Researcher: The target is a cupin domain-containing protein from a Spirochaetaceae bacterium, possibly just one domain of it: MKSNEIPSFFTVHDLHSETLENGVQRGIFNAPGFQFLEYRFAPGAIFPVHSHEANEQMGLVLEGSIEMTIGDESRELSPGDYYYIPRGVPHGVKTLDKPVRVLDLFSPPREDLKR

The starting binder is an antibody Fv, numbered sequentially along each chain: VH: EVQLQQSGPELVKPGASVKMSCKASGYTFTGQIMHWVKQKPGQGLEWIGYIKINTGDTKYNEKFKGKATLTSDKSSSTAYMELSSLTSEDSAVYYCARRGGGAYWGQGTLVTVSA VL: DIVMTQSPATLSVTPGDRVSLSCRASQSVGRAVHWYRQKSHESPRLLIKYATYLDSGIPSRFSGSGSGSDFTLSINSVEPEDVGVYYCQNVSDLTGTFGSGTKLEIK

The two are predicted to dock like this:
């Protein structure tokens, strides 16, 4: 991390990149009012249902396909598809037969991912 | 316009099985999750389980494992519930319902178990 | 299993009253509670999603609040058509345990 200033131009994984227990890669960008996460998933990954009480979440499928469950709805999403998750709504993700890249936006930033 | 039309009332003998239907119209059936709910006369609502239309995945309330079996037919937009080994405790109105994207309930199927 | 406890069991009111119905979950469910009203001889109707979001077509006199384990449905001016039994439901995952209900009556 360079100075205390937020860079105007960047690649998210160059700022921060981490590998999670299940092999998922996560890039993190933090600003005062919002947060972006860029995820890279292997085929067949399953993310358990959970919720974010303090945060709205929006996302975009960049590559591959996912089965997204939000509340009581489930859809297959392809590149260019968006999703929106209100505060406190349970959601879960399954990746299908190809590698997946997803961009997630949170507002306000998740406190557990301020790093 | 979304509708959940359930099959008509059933009068059945103890020990038998009954299969009831819930036909969906006016929305994409395969993208939704169908729930089933029991209500004995003058009593409250009891969640039985769900079926995830796009995958066939099911989950049951422990009380109804072995009693209820949920299936669906995508081509006819119809969800099914079979109740087995019927007793007088199974006499109730049974609802199908969806919770997301505007909650819709079927009109209920009355099951009466009588010797 | 998460138990949903509703109180009071019966609430008798006069039209125009402000009322509050309580629902408590046996463990934290975040905001994942739905509220329904069931009129006599009818299917239940969803009123409020995820603790605070009014379902489409529900009058603004209805509101919901709470998070974690304590939830409230409020009606700021009860109308005669509001008679019925009100249920809360845990929706923190795809399961759906209901509370025992609160019967709302007009005096």
């Amino acid at each position: 991390m360079k100075s205390n200033e937020i860079p105007s131009f960047f690649t998210v994984h160059d700022l921060h990149s981490e590998t999670l227990e299940n092999g998922v890669q996560r890039g993190i960008f933090n600003a005062p009012g919002f947060q972006f996460l860029e995820y890279r998933f292997a085929p067949g990954a399953i993310f358990p249902v959970h919720s974010h009480e303090a945060n709205e979440q929006m996302g975009l499928v960049l590559e591959g396909s996912i089965e997204m469950t939000i509340g009581d709805e489930s859809r297959e999403l392809s590149p260019g598809d968006y999703y929106y998750i209100p505060r406190g709504v349970p959601h879960g993700v399954k990746t299908l037969d190809k590698p997946v890249r997803v961009l997630d936006l949170f507002s306000p930033p998740r406190e557990d991912l301020k790093r | 316009e979304v509708q959940l039309q359930q099959s008509g009332p059933e009068l059945v003998k103890p020990g038998a099985s009954v299969k009831m239907s819930c036909k969906a119209s006016g929305y994409t059936f395969t993208g939704q999750i169908m729930h089933w709910v029991k209500q004995k006369p003058g009593q409250g609502l009891e969640w039985i389980g769900y079926i995830k239309i796009n995958t066939g995945d099911t989950k049951y309330n422990e009380k109804f494992k072995g009693k209820a079996t949920l299936t669906s037919d995508k081509s006819s937009s119809t969800a099914y519930m079979e109740l087995s080994s019927l007793t007088s405790e199974d006499s109730a109105v049974y609802y199908c319902a969806r919770r997301g994207g505007g909650a819709y309930w079927g009109q209920g199927t009355l099951v009466t178990v009588s010797a | 299993d998460i138990v949903m406890t509703q109180s009071p069991a019966t609430l008798s009111v006069t039209p125009g009253d402000r009322v509050s119905l309580s629902c408590r979950a046996s463990q934290s469910v975040g905001r994942a509670v739905h509220w329904y009203r069931q009129k006599s001889h009818e299917s239940p109707r969803l009123l409020i999603k995820y603790a605070t979001y009014l379902d489409s077509g529900i009058p603004s006199r209805f509101s919901g609040s709470g998070s974690g384990s304590d939830f409230t449905l409020s009606i700021n001016s009860v109308e005669p058509e509001d008679v019925g039994v009100y249920y809360c439901q845990n929706v923190s995952d795809l399961t759906g345990t209901f509370g025992s209900g609160t019967k709302l009556e007009i005096k």

Where is the site?

Modeller: It spans strands and loops, mainly target E67 to R75 and R87 to K94, plus V49 and E53. All structures and binding effects here are computed and would need confirming by experiment.

Researcher: The starting design is our template. Take G to L at heavy position 101, which grazes target E73, and L to V at light 94, which rests on target T69. Is binding up, down or flat?

Modeller: Down, by prediction. No reliable pose emerges, so contacts cannot explain why.

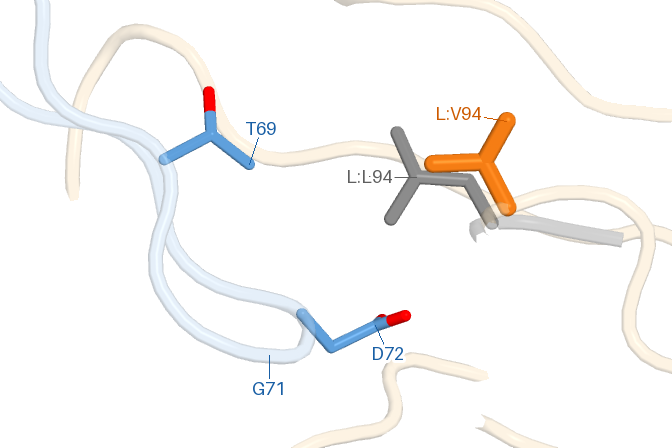
L to V at light 94, overlaid on the template's pose near target T69, G71 and D72, with the old side chain gray, the new orange and target residues blue. Each close-up shows one of several predicted models, with close polar atoms joined by dashes; the discussion ignores those that don't recur across predictions.

Researcher: Light R31 has a backbone hydrogen bond with target E53 and touches G88, while light A32 meets target P90. Is binding better or worse with R to E at 31 and A to I at 32?

Modeller: Predicted to be worse. The placement is uncertain, though glutamate might repel target E53.

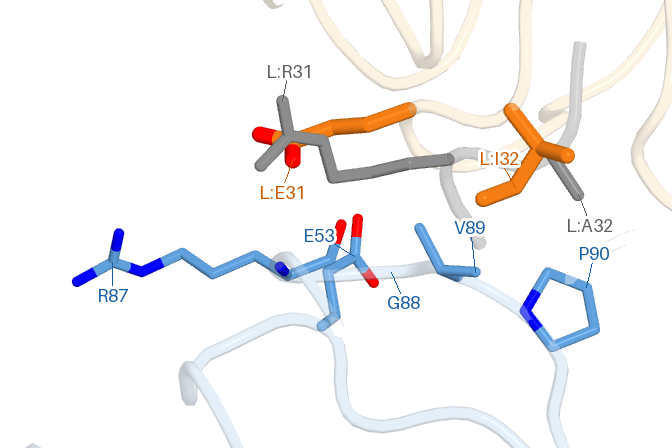
R to E at light 31 and A to I at light 32, with target E53 and R87 to P90.

Researcher: Rate Y to F at light 53, which brushes target R87, with L to S at light 94, against target T69.

Modeller: Negative for predicted affinity, with no dependable pose. Small, polar serine may give up leucine's packing.

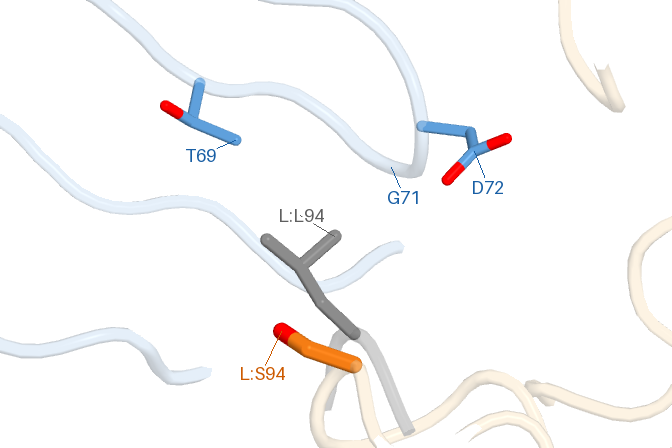
L to S at light 94, with target T69, G71 and D72.

Researcher: Heavy G31 bonds to target S74's backbone, and heavy R99 forms a salt bridge with target D72. Heavy G101 skims target E73, and light S92 skims target V49 and P90. Characterise G to A at heavy 31 and 101, R to E at heavy 99, and S to Q at light 92.

Modeller: Impaired binding is expected. The geometry is unresolved, but an acid facing target D72 could turn attraction into repulsion.

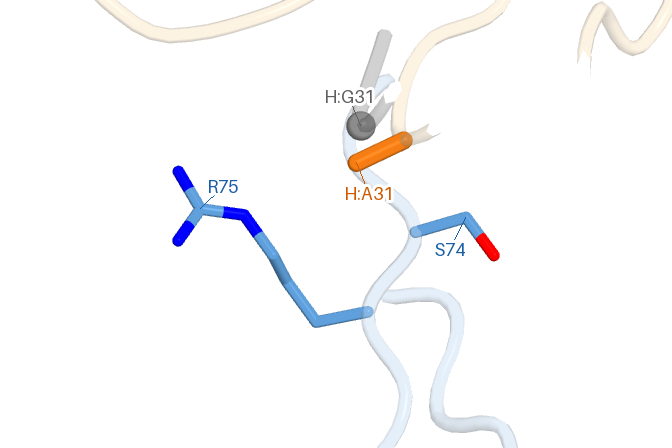
G to A at heavy 31, overlaid on the template's pose near target S74 and R75.

Researcher: Is binding gained or reduced with T to I at heavy 55, just reaching target E67, and R to Y at light 31, which contacts target E53 and G88?

Modeller: Reduced, in the prediction, with no trustworthy structure to supply a reason.

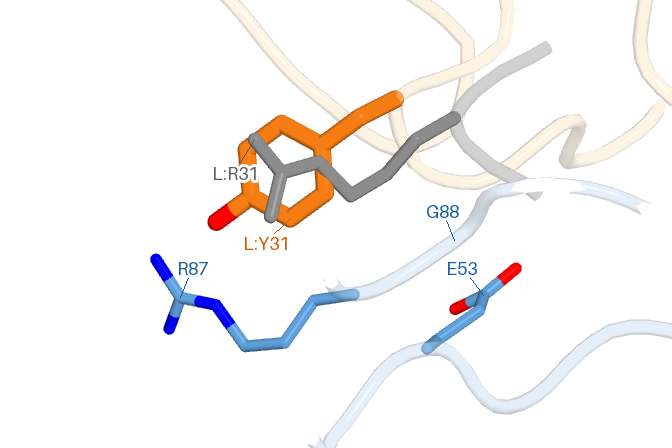
R to Y at light 31, with target E53, R87 and G88.

Researcher: Heavy G100 grazes target D72 and E73, and light Y50 lies against target V89 and P90. Up, down or flat for G to A at 100 with Y to G at 50?

Modeller: Computed binding goes down. No pose is convincing, but removing the ring plausibly costs hydrophobic packing.

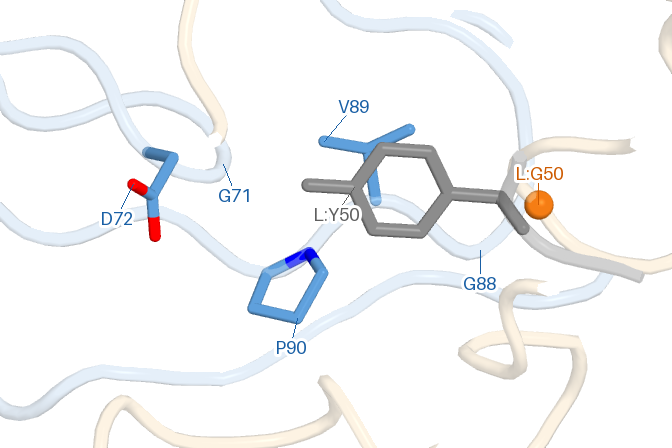
Y to G at light 50, overlaid on the template's pose near target G88, V89 and P90.

Researcher: Does binding get better or worse with G to P at heavy 101, beside target E73, and L to E at light 94, on target T69?

Modeller: Worse, as modelled, so the start remains the template. The pose is unsettled; proline may constrain the loop, or glutamate may be costly to bury.

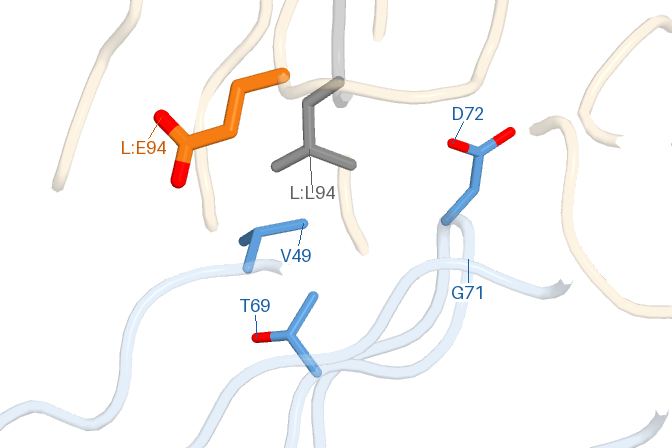
L to E at light 94, with target V49, T69, G71 and D72.

Researcher: Rate Q to Y at heavy 32, which brushes target D72 and E73, with L to W at light 94, on target T69.

Modeller: Strongly positive for predicted affinity, and this becomes the template. Heavy Y32 packs against target E73 and hydrogen-bonds to it. Light W94 covers target V49, T69, G71, H91 and G92, and bonds to G71's backbone. Its broad ring probably suits a surface where glycines leave the backbone accessible, though either mutation could drive the gain. Elsewhere, heavy I33 gains a backbone bond with target D72, while heavy H35 and light A32 lose packing.

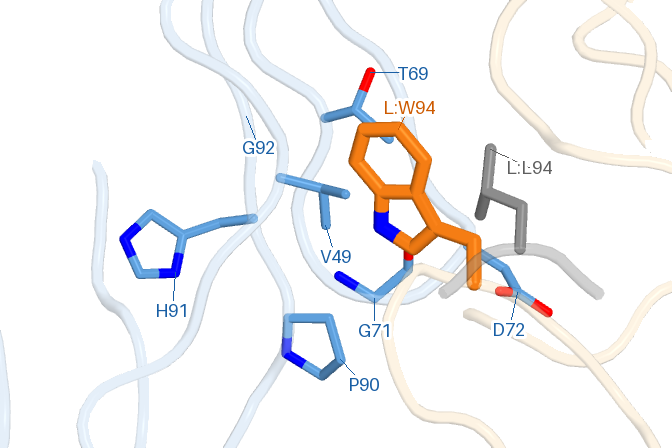
L to W at light 94, with target V49, T69, G71, H91 and G92.

Researcher: Heavy G31 now bonds through backbone to target S74 and R75, and heavy T55 skims target K94. Characterise G to W at 31 with T to S at 55.

Modeller: Improved binding is predicted, and both join the template. Heavy W31 keeps those bonds and leans on target R75, while heavy S55 hydrogen-bonds to target E67. Aromatic rings pack well against arginine, which may contribute.

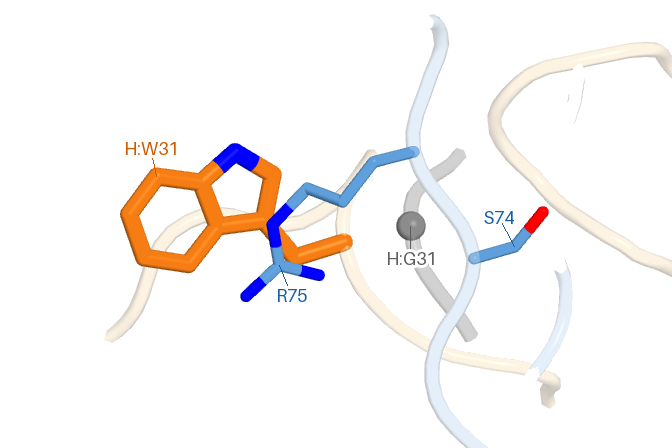
G to W at heavy 31, with target S74 and R75.

Researcher: Heavy D57 pairs with target K94, close to the like charge of E67, and heavy G101 grazes target E73. Is binding gained or reduced with D to E at 57 and G to K at 101?

Modeller: Neither; predicted binding is about the same, so the template stays. Heavy E57 keeps both the attraction and the repulsion. Heavy K101 adds a salt bridge with target E73, but heavy W31 loses its bond to target R75, perhaps offsetting it.

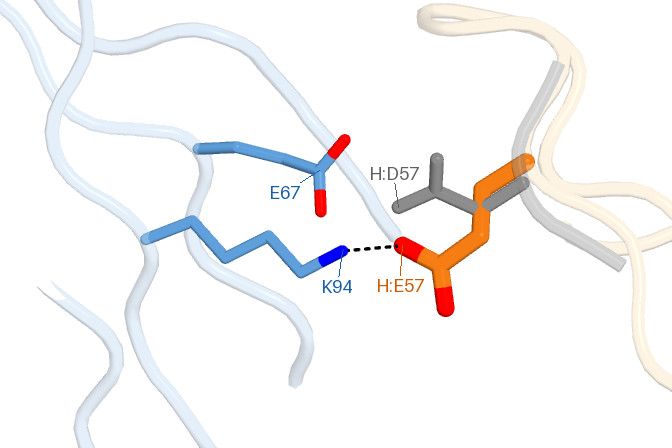
D to E at heavy 57, with target E67 and K94.

Researcher: Up, down or flat for W to G at heavy 31, on target S74 and R75, and W to L at light 94, which covers the patch around target G71 and bonds to the G71 and P90 backbones?

Modeller: Far down, by prediction. Heavy G31 keeps the backbone bonds but loses the packing on target R75. Light L94 touches target V49, G71 and P90 without hydrogen bonds. Probably one or both rings matter greatly.

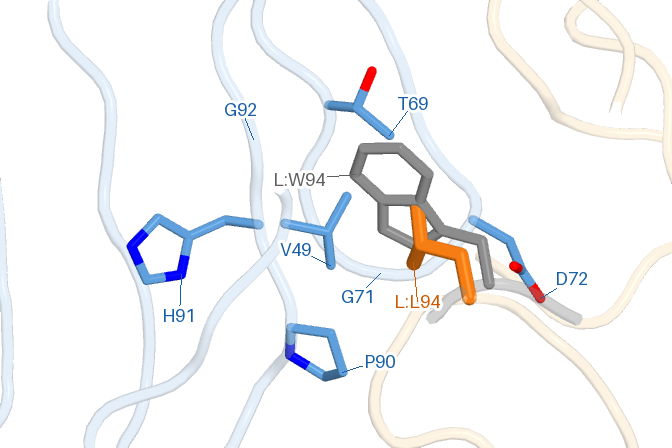
W to L at light 94, with target V49, T69, G71 and P90 to G92.

Researcher: Heavy I33 holds target D72, heavy G101 skims target E73, light R31 rests on target G88, and light Y53 has no steady partner. Better or worse with I to L at heavy 33, G to K at heavy 101, R to L at light 31 and Y to T at light 53?

Modeller: Predicted to be better, and all four enter the template. Heavy L33 keeps the packing and backbone bond with target D72, and heavy K101 packs against target E73 with a salt bridge. Light L31 meets target E53 and G88, while light T53 stays free. Charge pairing may help, but the earlier design with this lysine was flat, so it cannot take sole credit.

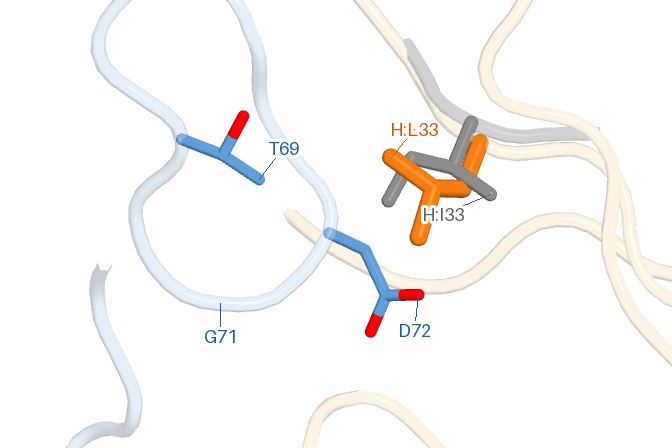
I to L at heavy 33, with target T69, G71 and D72.

Researcher: Heavy T30 brushes target S74, heavy Y32 bonds to target E73, light Y50 lies on target V89 and P90, and light W94 covers the target's G71 patch. Rate T to Y at heavy 30, Y to W at heavy 32, Y to T at light 50 and W to I at light 94.

Modeller: Strongly negative for computed affinity. No credible pose results, but replacing three aromatic contact residues probably disrupts much of the fit.

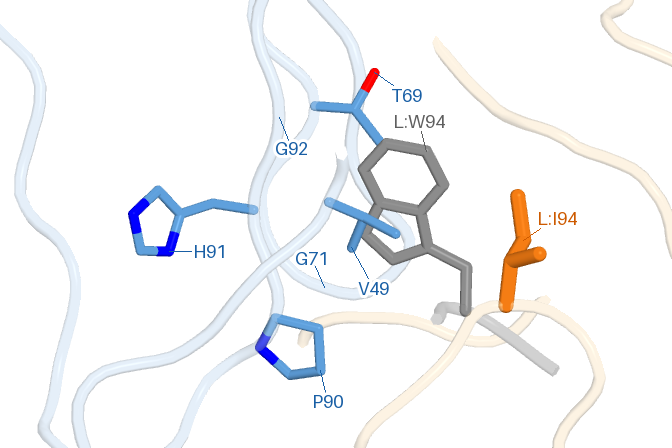
W to I at light 94, overlaid on the template's pose near target V49, T69, G71 and P90 to G92.

Researcher: Characterise W to V at heavy 31, on target S74 and R75, with D to I at light 93, against target V49.

Modeller: Impaired binding, as modelled. Heavy V31 keeps the backbone bond to target S74 but packs against E73 instead of R75. Light I93 still meets target V49, while light W94 loses packing on target P90. Either lost contact could be responsible.

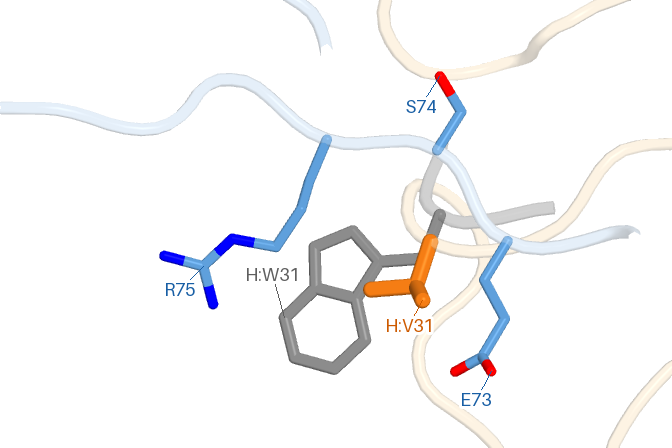
W to V at heavy 31, with target E73, S74 and R75.

Researcher: Is binding gained or reduced with N to K at heavy 54, which hydrogen-bonds to target E67, and W to L at light 94, on the target's G71 patch?

Modeller: Reduced, by prediction. Heavy K54 only grazes target E76. Light L94 keeps target V49, T69 and G71, but lacks tryptophan's reach and ring NH. Lost hydrogen bonds at both positions may explain the drop.

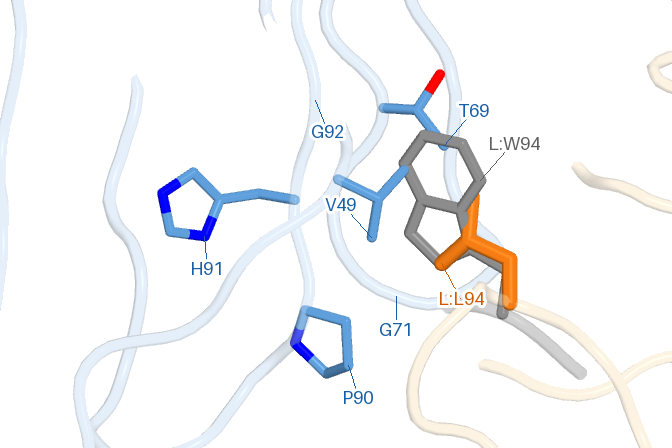
W to L at light 94, with target V49, T69, G71 and P90 to G92.

Researcher: Up, down or flat for G to N at light 30, which skims target E53, and S to L at light 92, which skims target P90?

Modeller: Predicted binding goes down. Light N30 bonds to target S51 and packs against E53, while light L92 brushes target S51 and P90. These added contacts do not explain the decline.

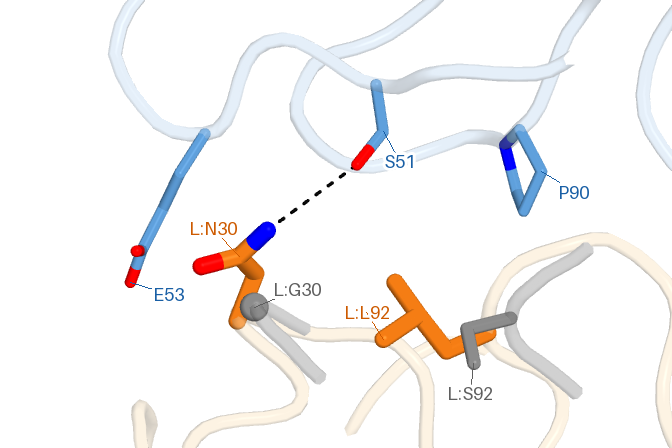
G to N at light 30 and S to L at light 92, with target S51, E53 and P90.

Researcher: Which design is best overall?

Modeller: The current template, predicted to bind far better than the start. It carries heavy W31, Y32, L33, S55 and K101, and light L31, T53 and W94: VH: EVQLQQSGPELVKPGASVKMSCKASGYTFTWYLMHWVKQKPGQGLEWIGYIKINSGDTKYNEKFKGKATLTSDKSSSTAYMELSSLTSEDSAVYYCARRGKGAYWGQGTLVTVSA VL: DIVMTQSPATLSVTPGDRVSLSCRASQSVGLAVHWYRQKSHESPRLLIKYATTLDSGIPSRFSGSGSGSDFTLSINSVEPEDVGVYYCQNVSDWTGTFGSGTKLEIK

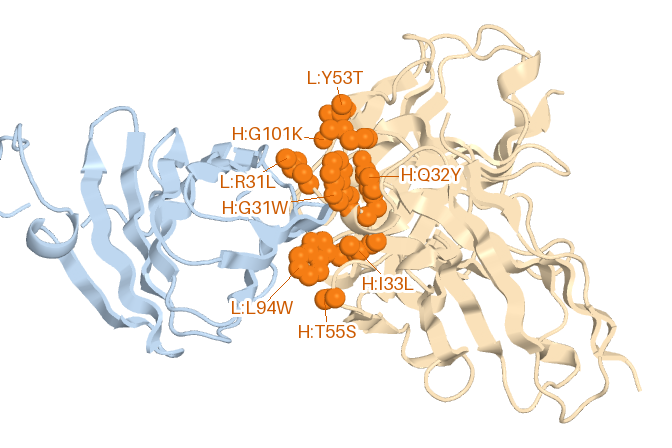
The final complex, with the target pale blue, the binder pale orange and side chains differing from the start as orange spheres.

Researcher: What does this target want from a binder?

Modeller: The predictions favor positive charges and hydrogen-bond donors facing its acids: heavy R99 and H35 at target D72, heavy K101 and Y32 at target E73, and heavy K52 and N54 at target E67. Acidic heavy D57 complements target K94, and heavy 31 and 33 bond backbone to backbone with target S74 and D72.

They also favor aromatic packing: light W94 across the patch around target G71 and G92, heavy W31 on target R75, and light Y50 on target V89 and P90. They argue against shrinking those rings or placing acids at heavy 99 or light 31 and 94. Because mutations always come in groups here, each single-position preference remains an inference.